# A nanobody against an LprI-domain protein, swap by swap

Let's begin with a tryptophan. It sits in a target loop beside a helical surface rich in glutamates, and our starting nanobody lays framework side chains against its ring. The target is the lysozyme inhibitor LprI N-terminal domain-containing protein of Pseudoroseomonas wenyumeiae, possibly just one domain of it.

Here is the target: MIALPVGFVALHALPVPAQAAPPAAETDAELLALCRRYMTAERRYTFLCDQEEIAQEAGQKEREARIGDLIRRAVEYQQDLLAQIVDTPARTVGGVRAKAKVCMSRVQTWATGSVMESDQPMWSLCRDLLGYDPGESAA

And here is the starting binder: QVQLVESGGGLVQPRGSLRLSCAASGFKGRIERTSWYRQAPGKEREMVSTINFRFLTINYSDSVKGRFTISRDNAKNTVYLHMNSLKPEDTAVYYCNARRGRYSPWGQGTQVTVSS

A model of the two together, with the target as the first chain:
Amino acid sequence: MIALPVGFVALHALPVPAQAAPPAAETDAELLALCRRYMTAERRYTFLCDQEEIAQEAGQKEREARIGDLIRRAVEYQQDLLAQIVDTPARTVGGVRAKAKVCMSRVQTWATGSVMESDQPMWSLCRDLLGYDPGESAA
Amino acid sequence: QVQLVESGGGLVQPRGSLRLSCAASGFKGRIERTSWYRQAPGKEREMVSTINFRFLTINYSDSVKGRFTISRDNAKNTVYLHMNSLKPEDTAVYYCNARRGRYSPWGQGTQVTVSS
């Protein structure tokens, strides 16, 4: 699609002048977008790991190698997103909750399901930030 | 088929040292994390140490912190547990556990006995 210059569109559009800026409001649009991208990449990471295991069990060495490369890139992408999330302050409760979801996805558990000791403070805070209705999933 | 084989266990005197090995086969060069656990007679399996290659972190249980060190030899796809200053309470069967996505197999264990 060819993008038209703004001036050209203004010459042919109905006279809708620049509207007054909406009232100032706290917004976390940039942070929310970063966190959404991070969580999408987390789901992709999980999917790719499952596909890598399937390819390995099937003896599909070339497919397994390609998936391994995708996983490596996904990890690098998530590291990059995390650095940006860390550097972006939350201004709203929604932004704080979005950061908490990212943090929760990084909580490590032992094979027994227990949260690792070093992550327990983070887990406890994120659990509280995300859930005041634990009987009904926020998902 | 993925298999984990622990080795390096044995009988050792107090304040002695051992190095345990966890060799992975069937994991074609990518493991998210490898962990050590132990189970003493009459006790539940407890966490010892973990190394996470995705998040680049190392964790130790309080009972072994400062005495045990976890490391990896990338060339051999092997994770080690270096145990120093061993005590009789470290006597247990030591198990490794590796994680790759949702797949998290266990080894069969290696016995460590610290004489009293």
């Amino acid at each position: 699609m060819i993008a038209l210059p703004v001036g050209f569109v203004a010459l042919h559009a109905l006279p809708v002048p620049a509207q007054a800026a909406p009232p100032a409001a706290e917004t976390d649009a940039e942070l929310l977008a970063l966190c959404r991208r991070y969580m999408t990449a987390e789901r992709r990471y999980t999917f790719l790991c499952d596909q890598e295991e399937i390819a390995q069990e099937a003896g599909q060495k070339e497919r397994e190698a390609r998936i391994g490369d995708l996983i490596r890139r996904a990890v690098e992408y998530q590291q990059d997103l995390l650095a940006q999330i860390v550097d972006t302050p939350a201004r709203t409760v929604g932004g704080v909750r979005a950061k908490a979801k990212v943090c929760m996805s990084r909580v490590q558990t032992w094979a027994t399901g227990s949260v690792m000791e070093s992550d327990q403070p983070m887990w406890s805070l994120c659990r509280d930030l995300l859930g005041y209705d634990p009987g009904e999933s926020a998902a | 088929q993925v298999q984990l084989v622990e080795s390096g266990g044995g009988l050792v005197q107090p304040r002695g040292s051992l190095r345990l090995s966890c060799a992975a086969s069937g994991f074609k060069g990518r493991i998210e994390r490898t962990s050590w656990y132990r189970q003493a007679p009459g006790k539940e399996r407890e966490m010892v140490s973990t190394i996470n290659f995705r998040f680049l972190t190392i964790n130790y249980s309080d009972s072994v912190k400062g005495r045990f060190t976890i490391s990896r030899d990338n060339a051999k796809n092997t994770v080690y547990l270096h145990m120093n200053s061993l005590k009789p309470e470290d006597t247990a069967v030591y198990y490794c556990n590796a994680r790759r996505g949702r797949y998290s197999p266990w080894g069969q264990g290696t016995q460590v006995t610290v004489s009293s």

Numbering runs sequentially along each chain, with no antibody scheme, making that tryptophan the target's Trp110. Every structure and binding outcome here is a computed estimate, and none has been measured. Each step makes swaps in the working design, our best binder so far, and is judged against it.

## Arg54Gln/Phe55Asn

According to the prediction, Arg54Gln/Phe55Asn makes the binder far worse at holding the target. In CDR2, Arg54 forms a salt bridge with the target's Glu42, while Phe55 rests on its Arg106 and Gln108. Neutral amides supply neither charge nor ring, and the variant finds no reliable pose.

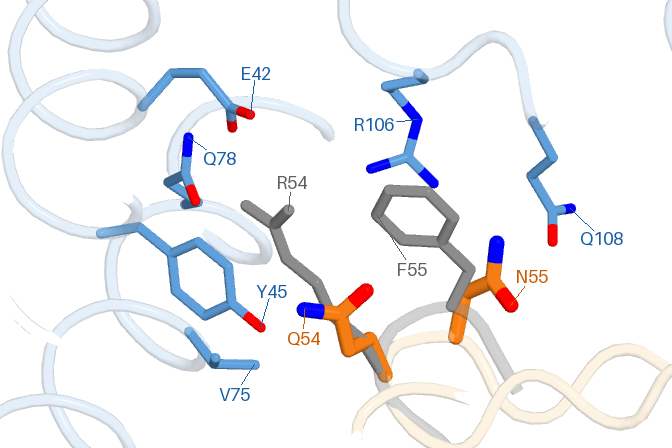
Arg54Gln/Phe55Asn is overlaid on the earlier pose near target Glu42, Arg106 and Gln108, with old side chains gray, new ones orange and target residues blue. Throughout, dashed lines are the polar contacts of just the one model drawn; a bond that most other predictions lack is treated as absent in the text.

## Arg30Lys/Arg102Asp

With Arg30Lys/Arg102Asp, the modelled binder holds the target less firmly. In CDR1, lysine keeps arginine's contact with target Ile71. In CDR3, however, aspartate gives up a salt bridge to target Asp50. Putting an acid near an acid is the likelier culprit.

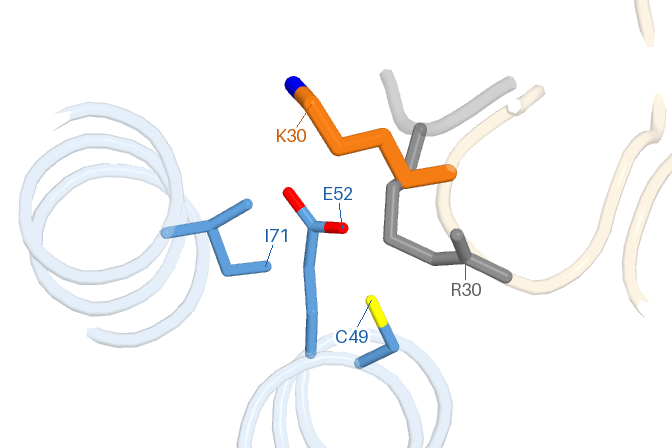
Arg30Lys appears near target Ile71, with the old binder overlaid on the new pose.

## Thr50Asp/Phe55Leu

Predicted affinity after Thr50Asp/Phe55Leu stands below that of the working design. Position 50 still touches target Trp110 and Met116, and position 55 keeps its partners, so the contacts don't explain the drop. Perhaps charge suits those greasy neighbors poorly, or leucine covers less surface.

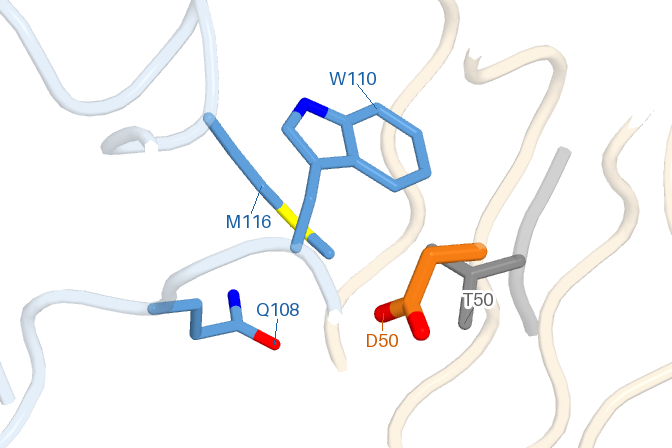
Thr50Asp sits beside target Trp110 and Met116.

## Phe55Thr/Asn59Thr

The prediction has Phe55Thr/Asn59Thr leaving the binder much worse at holding on, with no trustworthy pose. We remove the ring again, along with the CDR2 amide that hydrogen-bonds to target Ser118. Either loss could matter.

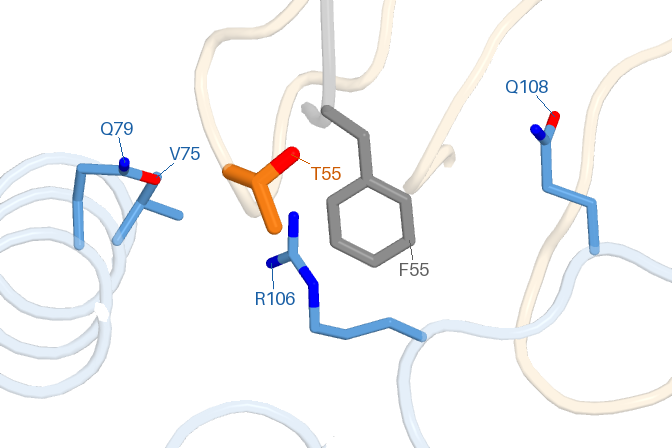
Phe55Thr is shown with target Arg106 and Gln108.

## Arg30Phe/Gly101Tyr

With Arg30Phe/Gly101Tyr, the binder is expected to hold more firmly. Where arginine leans on target Ile71, phenylalanine also reaches Tyr45, Arg72 and Val75. In CDR3, glycine only grazes target Cys49, whereas tyrosine covers Thr46, Cys49 and Asp50. Both rings plausibly bury more helical surface, and both join the working design.

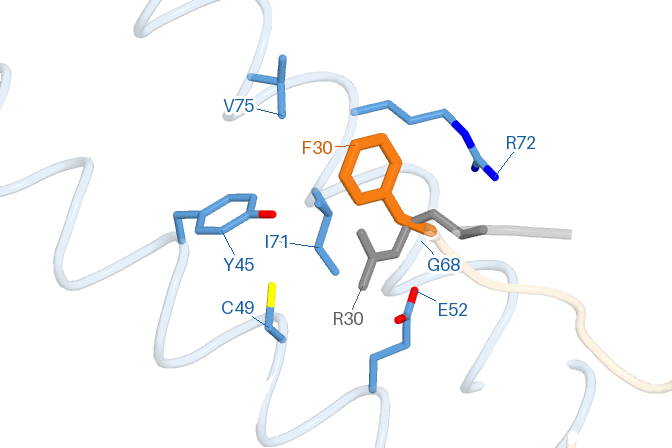
Arg30Phe is shown among target Tyr45, Ile71, Arg72 and Val75.

## Arg54Lys/Leu56Phe

Computed affinity after Arg54Lys/Leu56Phe stands above that of the working design. Lysine preserves the bridge to target Glu42, though a hydrogen bond to Gln78 goes. Also in CDR2, Leu56 hardly reaches target Gln79, while phenylalanine settles against it and Val75. Extra packing with the charge retained may explain the gain. We carry both forward.

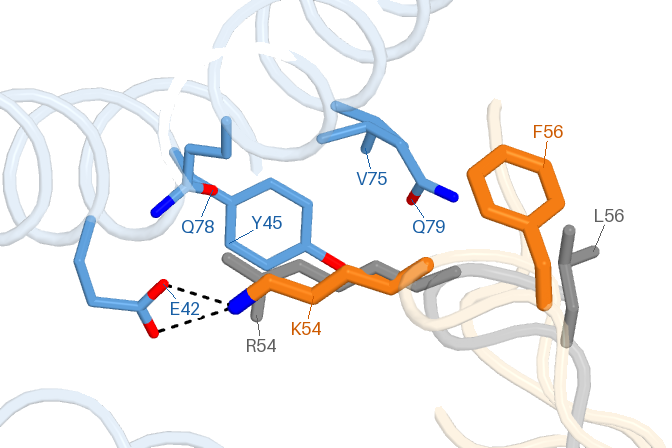
Arg54Lys/Leu56Phe faces target Glu42, Val75 and Gln79.

## Phe27Asp/Phe30Arg

By the prediction, Phe27Asp/Phe30Arg weakens the binder's hold. In CDR1, Asp27 touches target Gln56, which the old ring only brushes. Arg30 gains a salt bridge to target Glu52 but loses Tyr45 and Arg72, and the binder's Arg100 loses its own Glu52 bridge. Trading packing for charge seems unprofitable here.

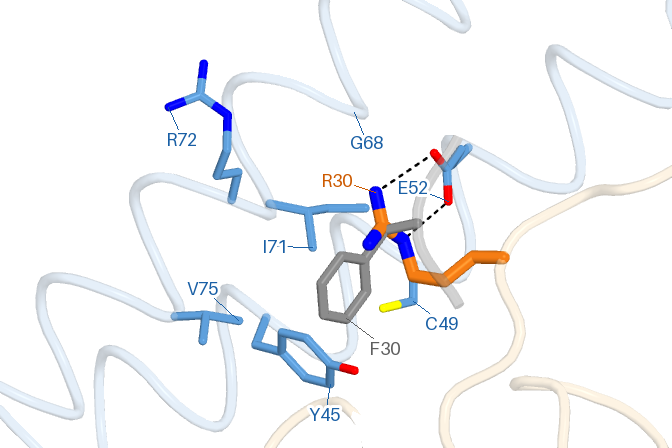
Phe30Arg is drawn with target Tyr45, Glu52, Ile71 and Arg72.

## Gly29Asp/Tyr103Phe

With Gly29Asp/Tyr103Phe, the modelled binder holds about as firmly as before. Aspartate brings CDR1 against target Glu52 and Glu64, where added contact may offset repulsion. In CDR3, either ring at 103 only skims target Glu53. We keep neither swap.

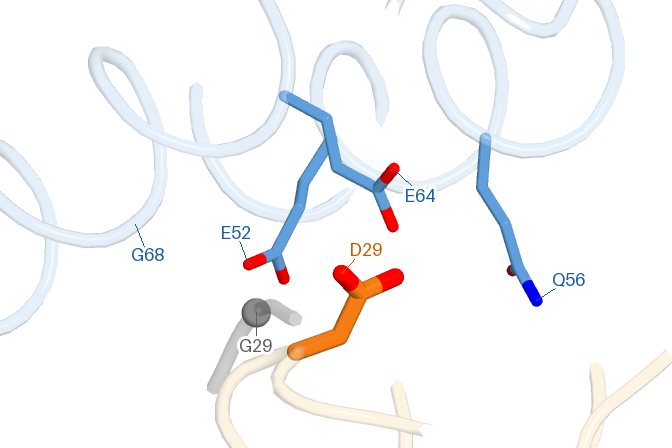
Gly29Asp lies near target Glu52 and Glu64.

## Lys54Thr/Tyr103Gln

Expected affinity after Lys54Thr/Tyr103Gln falls far below that of the working design, and no dependable pose emerges. Since Tyr103 has so little contact, suspicion falls on position 54, where short, neutral threonine cannot form the salt bridge to target Glu42.

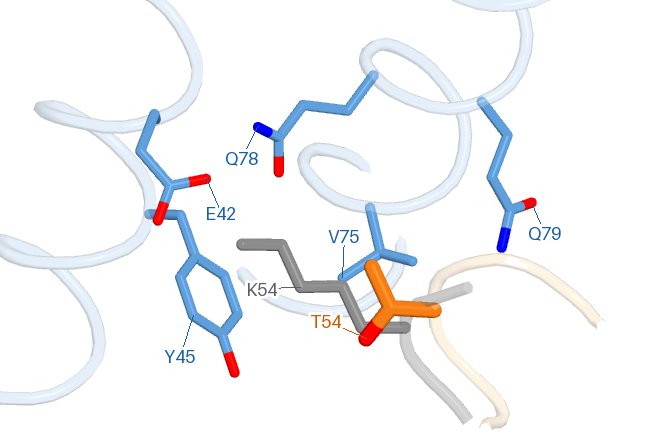
Lys54Thr is shown with target Glu42, Tyr45 and Val75.

## Lys28Gln/Gly29Ser

According to the prediction, Lys28Gln/Gly29Ser makes the binder no better or worse. Glutamine surrenders this CDR1 lysine's packing on target Lys61, Glu64 and Ala65, while serine adds hydrogen bonding to Glu64. These may cancel, and the working design stays.

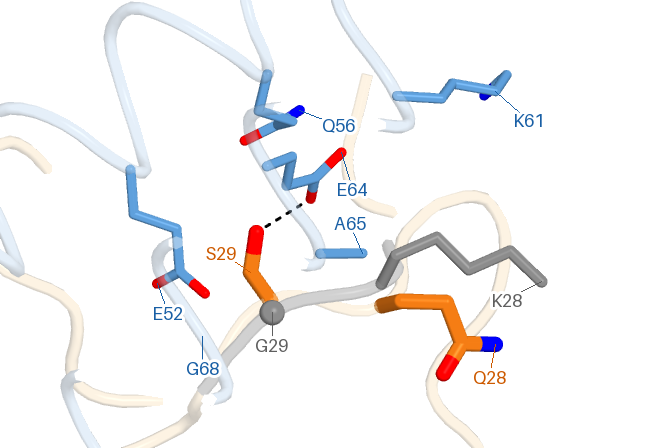
Lys28Gln/Gly29Ser appears beside target Lys61, Glu64 and Ala65.

## Lys28Thr/Tyr101Arg

With Lys28Thr/Tyr101Arg, the computed hold is about as firm. Threonine trades some packing for hydrogen bonds to target Glu64 and the Lys61 backbone. Arginine covers target Thr46 and Cys49 as tyrosine does, and adds a salt bridge to Asp50. With no net gain, we leave both behind.

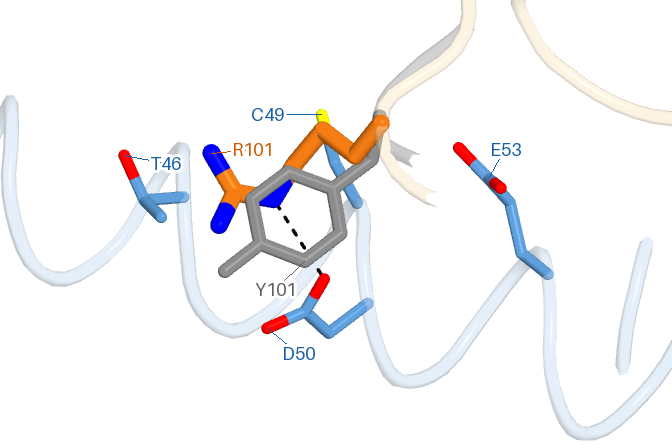
Tyr101Arg faces target Thr46, Cys49 and Asp50.

## Asn59Arg/Tyr101Lys

Predicted affinity after Asn59Arg/Tyr101Lys stands level with that of the working design. Arg59 keeps the bond to target Ser118 and adds a bridge to Asp119, while Lys101 retains tyrosine's partners. Position 101 seems to accept various long side chains. Neither swap is adopted.

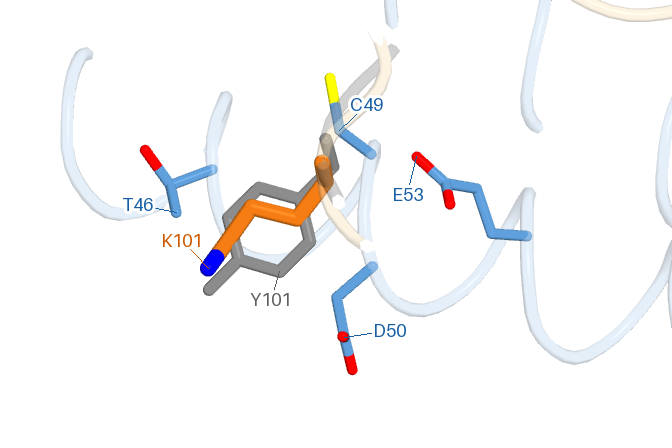
Tyr101Lys is drawn with target Thr46, Cys49 and Asp50.

## Phe27Tyr/Asn52Gly

The prediction says Phe27Tyr/Asn52Gly makes the binder worse at holding the target. Tyrosine gains a hydrogen bond to target Glu52, but glycine in CDR2 loses asparagine's bonding and packing with target Gln108. That loss probably outweighs the gain.

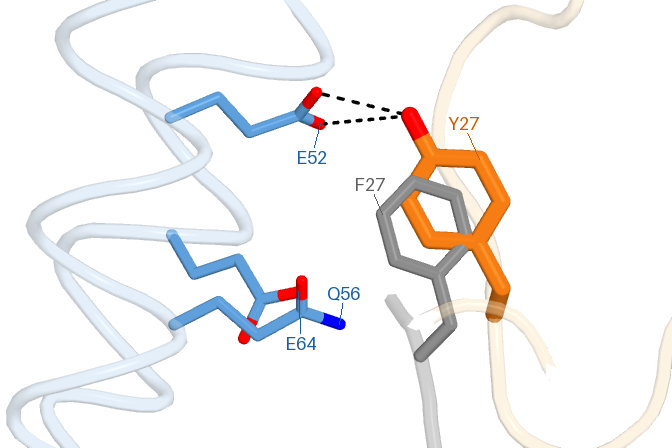
Phe27Tyr sits near target Glu52, Gln56 and Glu64.

## Gly26Pro/Phe30Pro

With Gly26Pro/Phe30Pro, the modelled binder holds far less firmly. Position 26 goes from marginal contact to nothing steady. Pro30 touches target Glu52, Gly68 and Ile71 but loses Tyr45, Arg72 and the backbone bond to Glu52. Proline has no backbone NH and restricts the chain, so CDR1's shape may suffer too.

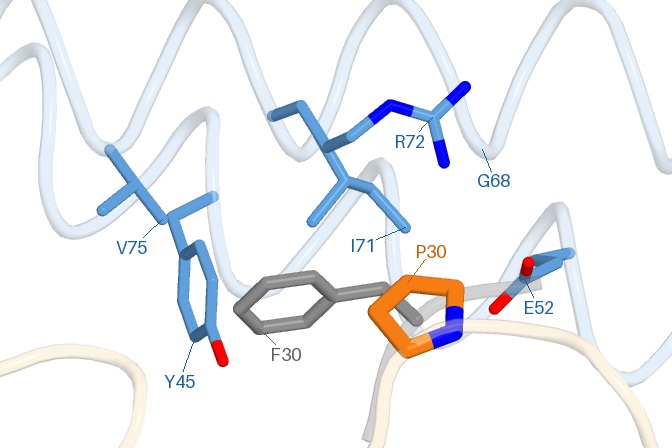
Phe30Pro is shown with target Tyr45, Glu52, Ile71 and Arg72.

## Phe30Leu/Lys54Tyr

Computed affinity after Phe30Leu/Lys54Tyr lies far below that of the working design, without a credible pose. We lose the ring against target Tyr45 and Ile71 along with the charge facing Glu42. We can't divide the blame, though every neutral replacement at 54 has accompanied a large predicted drop.

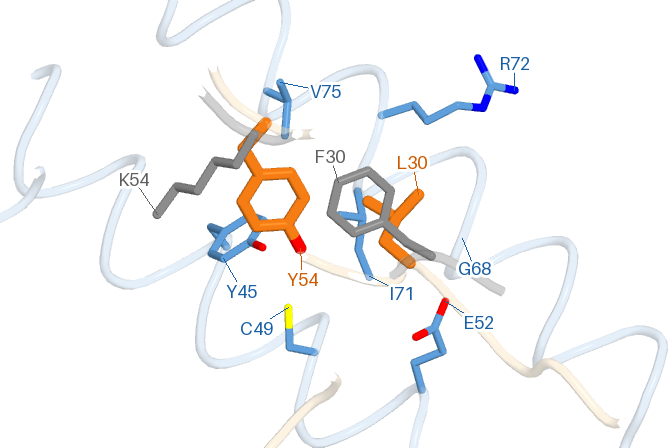
Phe30Leu/Lys54Tyr is overlaid on the earlier pose near target Tyr45, Ile71 and Val75.

## Asn59Gly/Arg100Asn

According to the prediction, Asn59Gly/Arg100Asn loosens the binder's hold. Glycine abandons target Met116 and Ser118. In CDR3, asparagine loses arginine's salt bridges to target Glu52 and Glu53 and its hydrogen bond to Gln56. Both replacements are probably too short to reach.

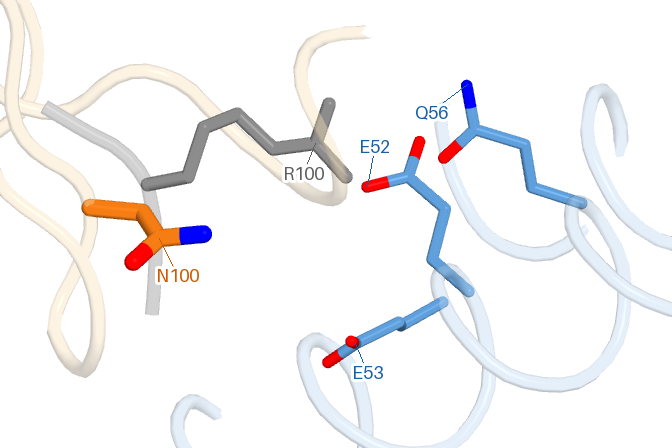
Arg100Asn appears with target Glu52, Glu53 and Gln56.

## Lys28Thr/Arg33Ala

With Lys28Thr/Arg33Ala, the binder is predicted to hold more firmly. Threonine again exchanges packing for a side-chain hydrogen bond to target Glu64. Alanine in CDR1 drops arginine's bond to the backbone of target Thr109, and the binder's Arg99 now engages that residue. Perhaps trimming one arginine makes room for another, though neither swap is tested alone. We keep both.

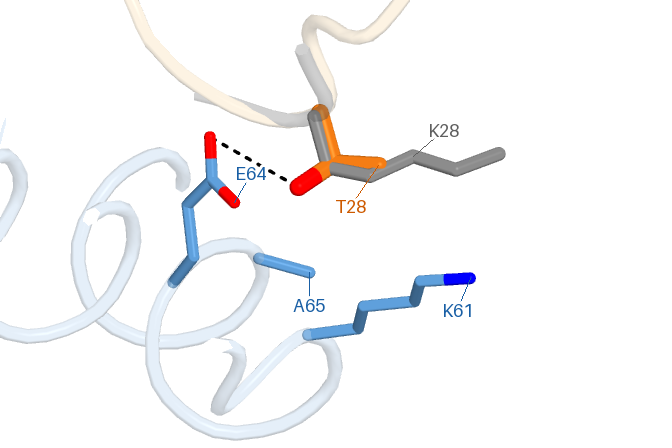
Lys28Thr is shown beside target Lys61, Glu64 and Ala65.

## Arg99Glu/Tyr103Phe

Expected affinity after Arg99Glu/Tyr103Phe stays about level with that of the working design. Glutamate loses CDR3's bonds to target Thr109, and position 103 loses a backbone bond to Glu53. The contacts don't explain this tolerance, and it casts doubt on Arg99 as the source of the previous gain. We adopt neither swap.

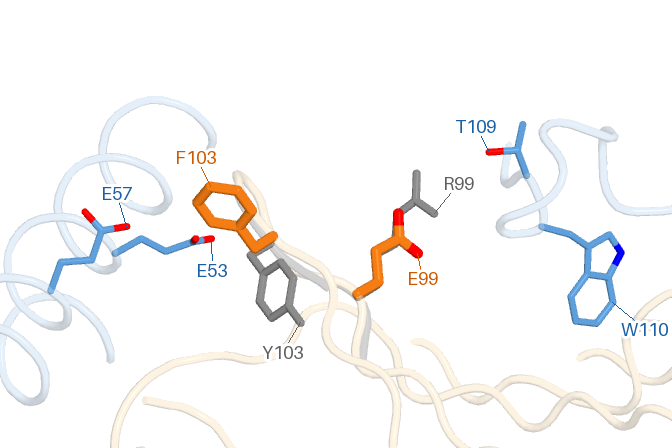
Arg99Glu/Tyr103Phe is drawn with target Glu53 and Thr109.

## What this target wants from a binder

The best design carries Lys28Thr/Arg30Phe/Arg33Ala/Arg54Lys/Leu56Phe/Gly101Tyr. It has a confidently modelled interface and is predicted to bind far better than the start.

Here is its sequence: QVQLVESGGGLVQPRGSLRLSCAASGFTGFIEATSWYRQAPGKEREMVSTINFKFFTINYSDSVKGRFTISRDNAKNTVYLHMNSLKPEDTAVYYCNARRYRYSPWGQGTQVTVSS

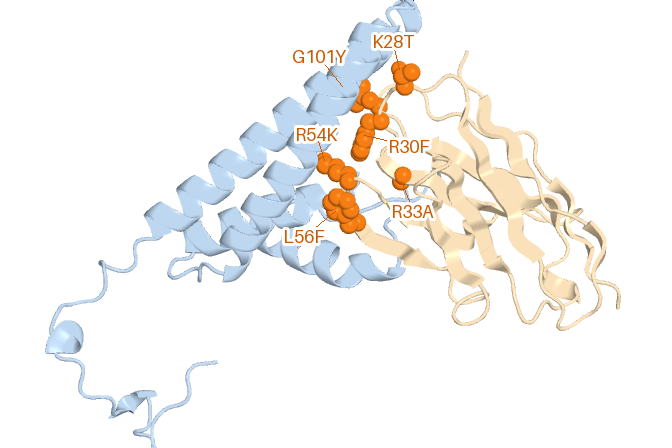
The final complex has the target in pale blue and the binder in pale orange, with side chains that differ from the start as orange spheres.

Remember that the swaps come in pairs, so individual roles are inferences. The predictions favor binder phenylalanines at 30 and 56 against the target's helical patch around Val75, and at 55 against its Arg106 and Gln108. They favor lysine or arginine at 54 facing target Glu42, arginines at 100 and 102 facing the acidic stretch around Asp50 and Glu53, and a long side chain at 101.

They also favor keeping binder Asn52 for target Gln108, asparagine or arginine at 59 for target Ser118, and Thr28 together with a small residue at 33. Around the target's Trp110, the binder retains uncharged Tyr37, Met47 and Thr50.

What fares badly in the predictions is neutralizing 54, giving up the rings at 30 or 55, placing acids at 50 or 102, putting prolines into CDR1, or cutting hydrogen-bonding asparagines back to glycine. An extra salt bridge, meanwhile, is no guarantee of a predicted gain.